Editing a minibinder against a DUF1971 protein

The binder covers a patch of exposed strands and neighboring loops on a DUF1971 domain-containing protein from Alphaproteobacteria. It is a helical minibinder of 86 residues. All structures and binding outcomes here are computed, with nothing measured.

Target: MNSEDFVMPCIPLGFAPTRRTPDFTEATLPEKLRGPHSTAKGAWALIHVVEGKLLYRVLDRDAQSEVLLSRETTPGVIVPEQLHCVEPQGPVAFYVEFYRADGAAATPHSNQSNASSAGVI

Starting binder: FRGMSKEQKIRKAYILMKKFEGEIEELRRRSPRMSKEEFMEEAEKIMTRMARVMQVLQSVGDKRGQRELSKIINALKRLVKAFLRR

Folding the sequences together gives this model.
Amino acid sequence: MNSEDFVMPCIPLGFAPTRRTPDFTEATLPEKLRGPHSTAKGAWALIHVVEGKLLYRVLDRDAQSEVLLSRETTPGVIVPEQLHCVEPQGPVAFYVEFYRADGAAATPHSNQSNASSAGVI
Amino acid sequence: FRGMSKEQKIRKAYILMKKFEGEIEELRRRSPRMSKEEFMEEAEKIMTRMARVMQVLQSVGDKRGQRELSKIINALKRLVKAFLRR
């Protein structure tokens, strides 16, 4: 909101925002998001922390890392199919903003991922 | 990046950033002969790798590296925009 030098996140061109979640808190965060999970193919997202701190862990074999997200950091980037989890560090409020390609980059060949997985971070 | 110190992570990130610049230039050179599907797939792969390096630079607080990588990300975005207009 008050970022003086706002740098846009690493979302590919040809992808547009499609929806955002309601705010989650440490009390409302679904338990499955605290454990390893991933998003569907082609599903990029941004984690926006509004208040507090959220530990964002990437669990992929070649890019295992932890990033502590807050209102002071740039949004966390969720890469399609990347195994990850989140863990509140005390009281927190955050939401997720999903992005999809403008319909030209869809991959219709395989079975689609379950919608429940695609609807969460 | 596993097991690396802050300084080692930064050094590796800069090496990768040089590689990204080269990959983007090569993609530009090849793009007139590529299908849309092939081009977008390769562009998304590069962006994916840059996003991971940005995550590392953020984790270690290297603001200069973040600004430099942002320039490279923007270069790829401009290439994609130019490709889609043709």

Each design is compared with its parent, the best design so far. Edited residues belong to the binder, and the residues they touch belong to the target.

Problem: What does K77W do? Lys77, on the third helix, hydrogen-bonds to the backbone of Pro9 and Ile11 and rests against Leu13.

Solution: Predicted affinity decreases sharply, and no reliable pose emerges. A rigid indole probably cannot reach the loop backbone as a slender, flexible amine does.

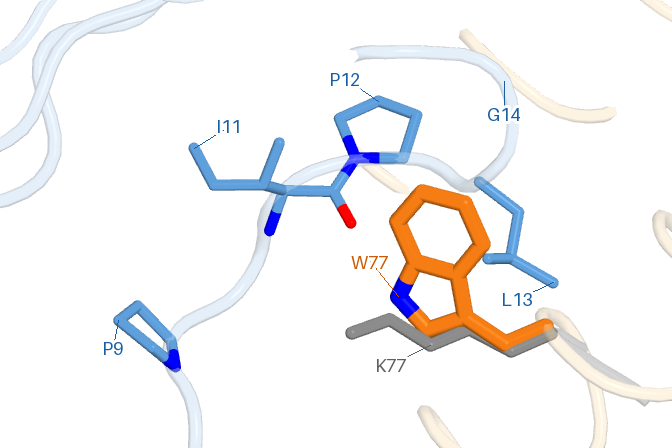
K77W near target Pro9, Ile11 and Leu13, with the old side chain gray, the new one orange and target residues blue. Each close-up shows one of several predicted models, with close polar atoms joined by dashes; the text counts only contacts that most of the models share.

Problem: How does R2L+E44D fare? Arg2, in the N-terminal loop, grazes Arg61, while Glu44, on the second helix, hydrogen-bonds to Trp44.

Solution: It comes out behind in the prediction, with an uncertain pose. The shorter aspartate may fall short of the target's tryptophan, though either edit could be responsible.

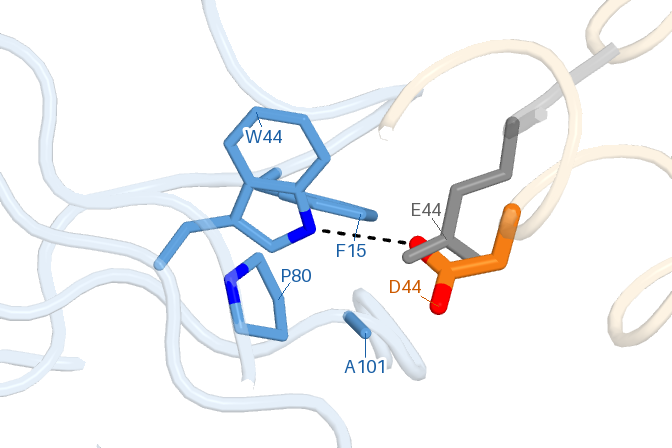
E44D near target Phe15 and Trp44.

Problem: What follows from A51W+S70M? Ala51, on the second helix, sits against Cys10 and Trp44, and Ser70, on the third, brushes Val7.

Solution: The design is expected to be a much weaker binder and cannot be placed with confidence. Tryptophan probably overfills the alanine's space, but its effect is not separated from the methionine's.

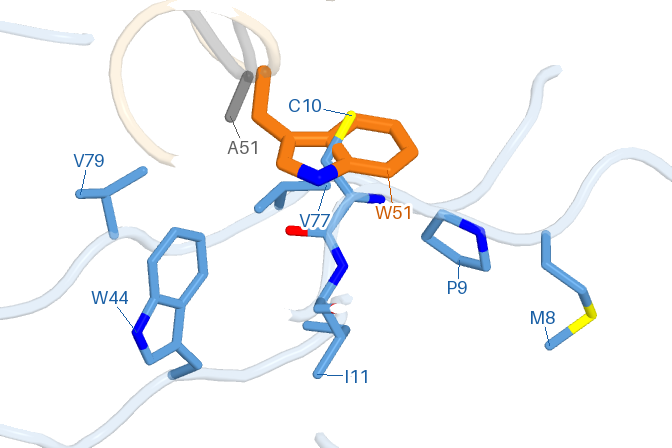
A51W near target Cys10, Trp44 and Val79.

Problem: What about R52K? Arg52, on the second helix, forms a salt bridge with Asp60.

Solution: Predicted affinity increases, and this becomes the parent. Lys52 keeps the positive charge but only skims Asp60, Val79 and Gln82, so the contacts leave the gain unexplained.

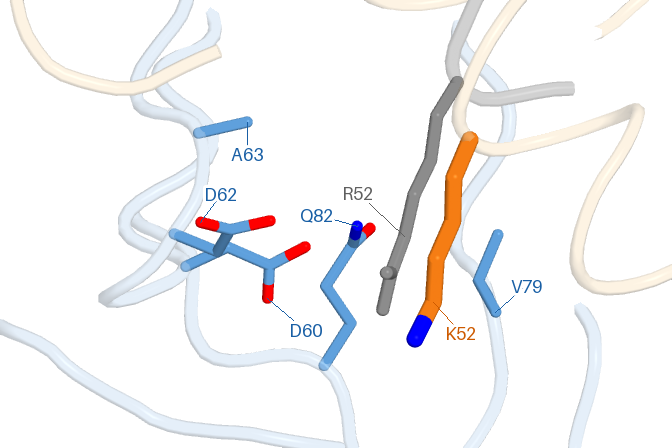
R52K near target Asp60, Val79 and Gln82.

Problem: How does R2F+T48I compare? In this parent, Arg2 lies against Asp62 and shares a backbone hydrogen bond with it. Thr48, on the second helix, touches Trp44.

Solution: The pair is computed to be favorable and is carried forward. Phe2 keeps the same contacts, while Ile48 adds Val79, plausibly suiting this nonpolar patch better than a hydroxyl-bearing residue. Binder Glu44 also gains packing against target Phe15 and Trp44, although Lys77 loses its bond to Ile11.

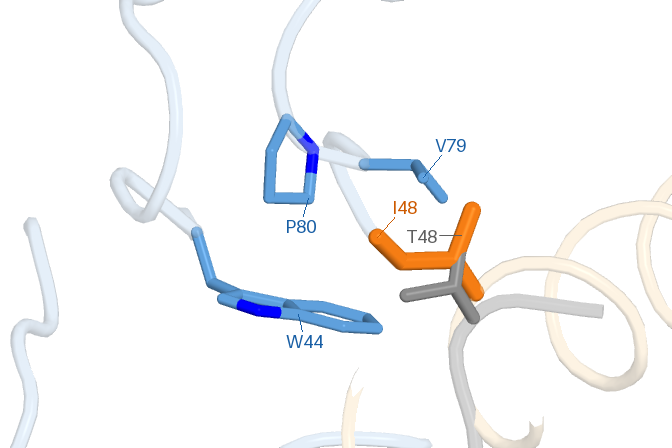
T48I near target Trp44 and Val79.

Problem: What does S5T+K77R do? Ser5, in the N-terminal loop, has no lasting contact, and Lys77 bonds to the Pro9 backbone and touches Leu13.

Solution: Predicted affinity is about unchanged, so the parent stays. Thr5 remains free, while Arg77 adds a bond to the Ile11 backbone. Binder Lys52 gains salt bridges to Asp60 and Asp62, but binder residues 1 and 2 lose their backbone bonds to Asp62, so gains and losses may cancel.

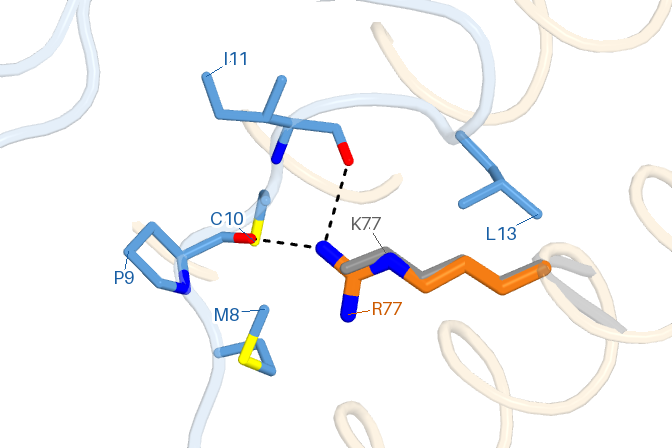
K77R near target Pro9, Ile11 and Leu13.

Problem: What happens with E44I? Glu44 lies against target Phe15 and Trp44 and hydrogen-bonds to the latter.

Solution: The design falls far behind in the prediction. Ile44 retains only Phe15. The target's tryptophan seems to need a partner that can both reach it and accept a hydrogen bond.

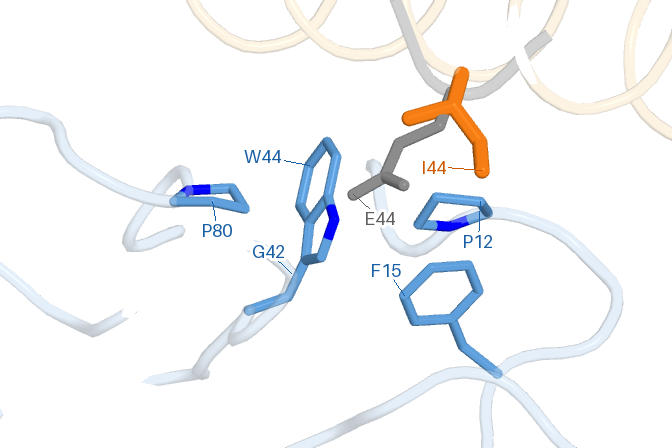
E44I near target Phe15 and Trp44.

Problem: What about M47F? Met47, on the second helix, nestles among Cys10, Pro12 and Trp44.

Solution: The edit is computed to be strongly unfavorable. Phe47 keeps Pro12 and Trp44, but both it and binder Met54 lose Cys10. New contacts from binder Ile73 and Lys81 do not compensate. A stiff ring probably fits this hollow less well than flexible methionine.

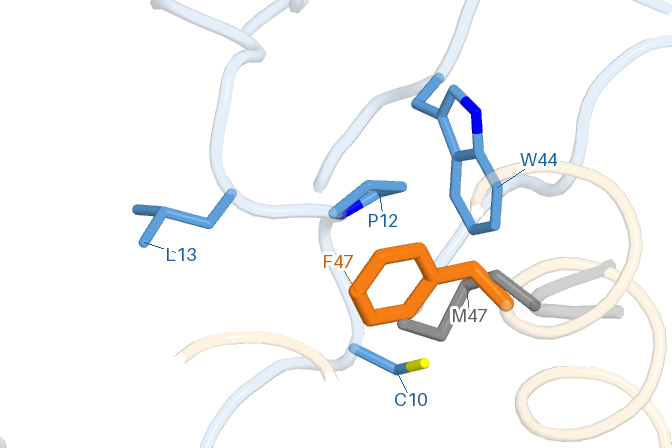
M47F near target Cys10, Pro12 and Trp44.

Problem: How does M47Q+K77R fare? Met47 touches Cys10, Pro12 and Trp44, while Lys77 holds the Pro9 backbone and Leu13.

Solution: Predicted affinity decreases greatly, and the binder sits differently. Gln47 trades Pro12 and Trp44 for Leu13 and a bond to the Ile11 backbone, which Arg77 also binds. A polar amide may be ill suited to methionine's nonpolar hollow.

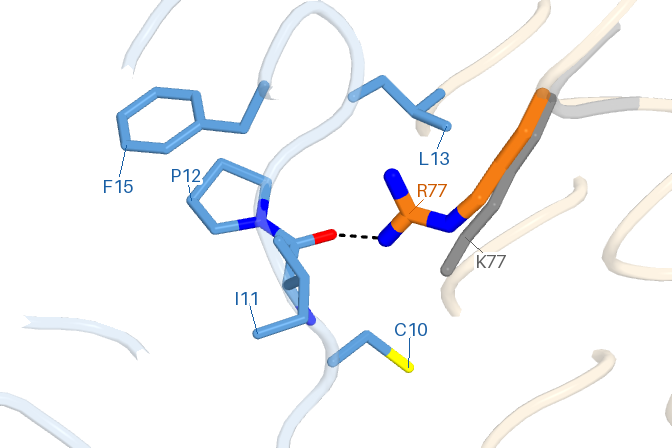
K77R near target Ile11 and Leu13.

Problem: What comes of M47Q+R49K? Met47 fills that hollow, whereas Arg49, on the same helix, has no regular target partner.

Solution: A much weaker binder is expected, again in an altered pose. Gln47 makes the same exchange of contacts and Lys49 stays free, casting suspicion on the glutamine.

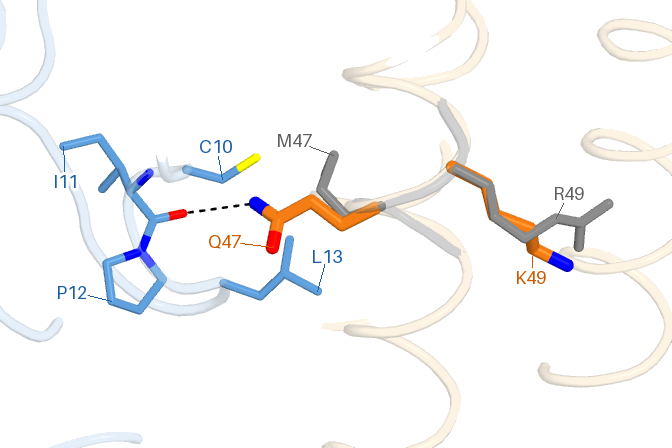
M47Q+R49K with target Cys10, Ile11, Pro12 and Leu13.

Problem: What does K36R+R49K do? Lys36 and Arg49, both on the second helix, make no consistent target contact.

Solution: The design comes out ahead in the prediction and becomes the parent. Arg36 lightly brushes Ala106 and Thr107, and Lys49 remains free. Such faint contacts explain little, and neither edit can be credited alone.

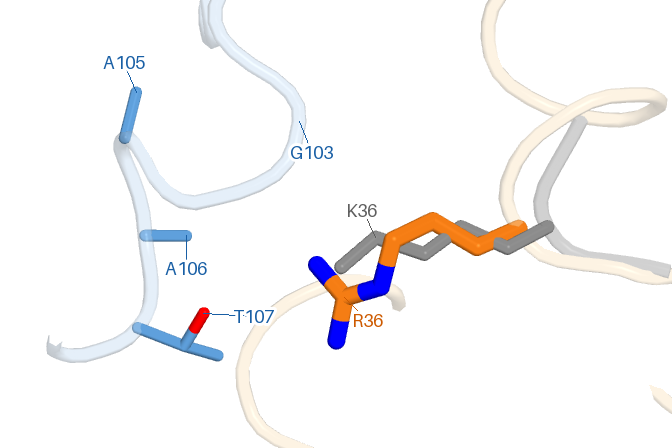
K36R near target Ala106 and Thr107.

Problem: How does M47Q+K77R fare on this parent? Met47 still touches Cys10, Pro12 and Trp44, and Lys77 still holds Pro9 and Leu13.

Solution: The pair is computed to be highly unfavorable, and the pose changes. Arg77 now bonds to the backbone of Pro12 and Phe15, but Gln47 again lacks Trp44, a likely cost.

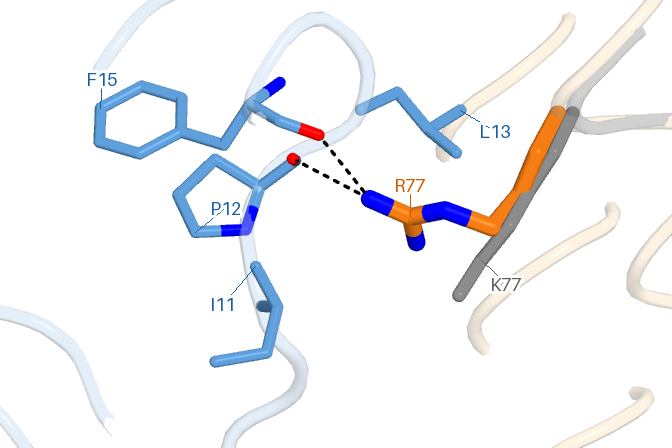
K77R near target Pro12, Leu13 and Phe15.

Problem: What does M47Q do alone? Met47 links the Cys10 and Pro12 loop to Trp44.

Solution: Predicted affinity decreases steeply, with the binder repositioned. Gln47 touches Cys10 and Leu13 and bonds to the Ile11 backbone. This edit is thus sufficient for the loss, probably because the new bond cannot replace methionine's nonpolar fit.

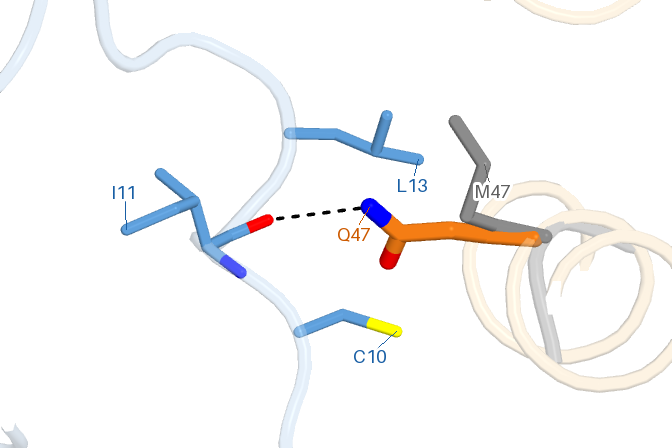
M47Q near target Cys10, Ile11 and Leu13.

Problem: What happens with I48T? Ile48 spans Trp44 and Val79.

Solution: The design is expected to be a weaker binder. Thr48 keeps Trp44 but loses Val79. This reversal isolates position 48 and suggests that isoleucine's extra nonpolar reach contributed to the earlier gain.

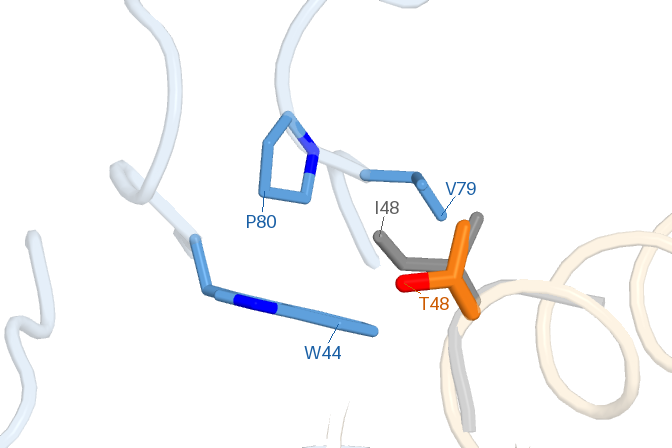
I48T near target Trp44 and Val79.

Problem: What about M47Q+S70A? Met47 lies among Cys10, Pro12 and Trp44, and Ser70 just reaches Val7.

Solution: It ends up far behind in the prediction. The pose changes, Gln47 again turns to the Ile11 backbone, and Ala70 has no lasting contact. The glutamine is probably enough to account for this.

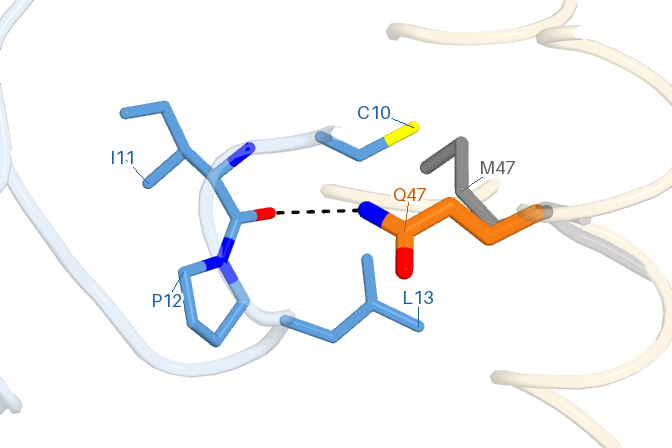
M47Q near target Cys10, Ile11, Pro12 and Leu13.

Problem: How does M17I+K77R compare? Met17, on the first helix, has no persistent target contact, while Lys77 engages the Pro9 backbone and Leu13.

Solution: The prediction is essentially level, and the parent is retained. Ile17 stays free, and Arg77 adds a bond to the Ile11 backbone. Either long, positive side chain appears to suit this loop.

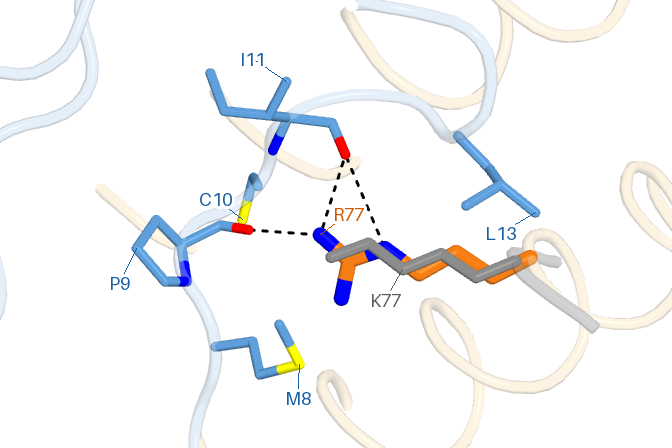
K77R near target Pro9, Ile11 and Leu13.

Problem: What does S59T do? Ser59, on the second helix, rests against Ser65.

Solution: Predicted affinity decreases markedly. Thr59 keeps Ser65 and even adds a bond to the Glu66 backbone, so the contacts do not explain the loss. Branching next to the backbone may be awkward in this helix.

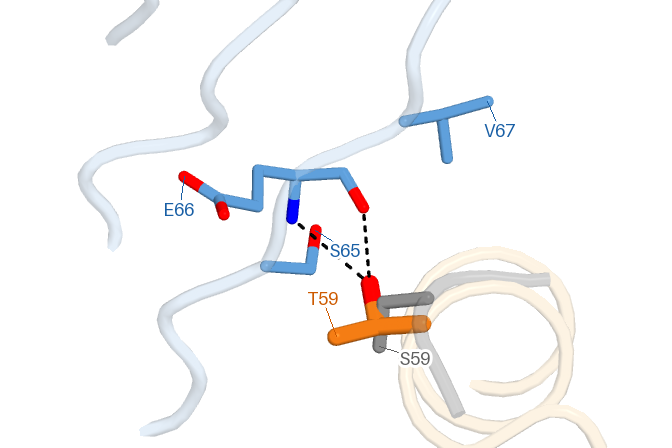
S59T near target Ser65 and Glu66.

Problem: What follows from A51P+N74H? Ala51 sits against Cys10 and Trp44, while Asn74, on the third helix, has no stable contact in this parent.

Solution: The pair is computed to be very unfavorable. Pro51 keeps both partners and His74 reaches Met8, but the pose shifts and binder Phe2 loses Asp62. Proline may distort the helix, though its effect is not isolated.

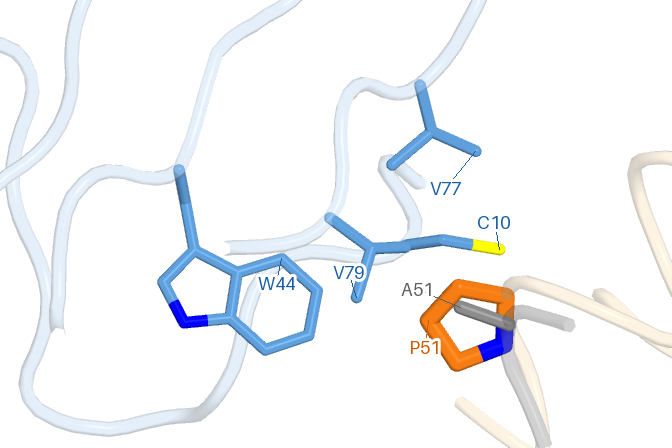
A51P near target Cys10 and Trp44.

The best design carries R2F+K36R+T48I+R49K+R52K. It is expected to be a much stronger binder than the start, and its interface is modelled with confidence.

Final binder: FFGMSKEQKIRKAYILMKKFEGEIEELRRRSPRMSREEFMEEAEKIMIKMAKVMQVLQSVGDKRGQRELSKIINALKRLVKAFLRR

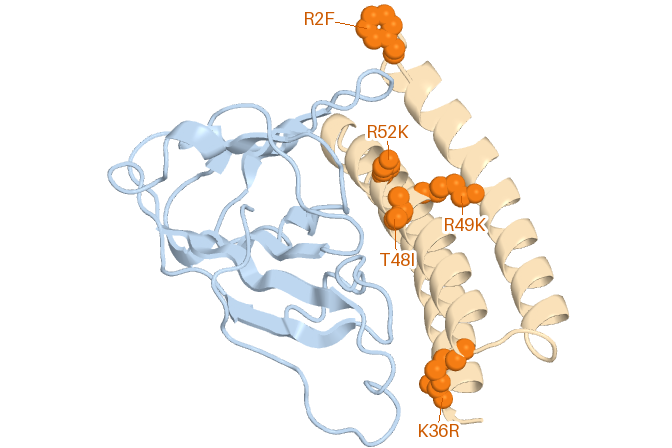
The final complex, with the target pale blue, the binder pale orange and side chains that differ from the start as orange spheres.

The predictions favor a close fit around target Cys10, Pro12 and Trp44. On the binder, that means flexible, nonpolar methionine at 47, isoleucine at 48 to reach Val79, probably a small alanine at 51, and glutamate at 44 to hydrogen-bond to the tryptophan. Position 77 suits lysine or arginine, which can bond to the loop backbone while lying against Leu13. Lysine is preferred at 52 and serine at 59, for unclear reasons. The best design also pairs its N-terminal backbone with target Asp62 and bonds its Gln55 to target Val77 and Gln82.

The predictions disfavor glutamine or phenylalanine at 47, isoleucine at 44, threonine at 48 or 59, and tryptophan at 77. Aspartate at 44 and tryptophan or proline at 51 are also suspect, though seen only in paired edits. An added hydrogen bond is a poor guide on this surface, especially when it comes at the cost of nonpolar packing.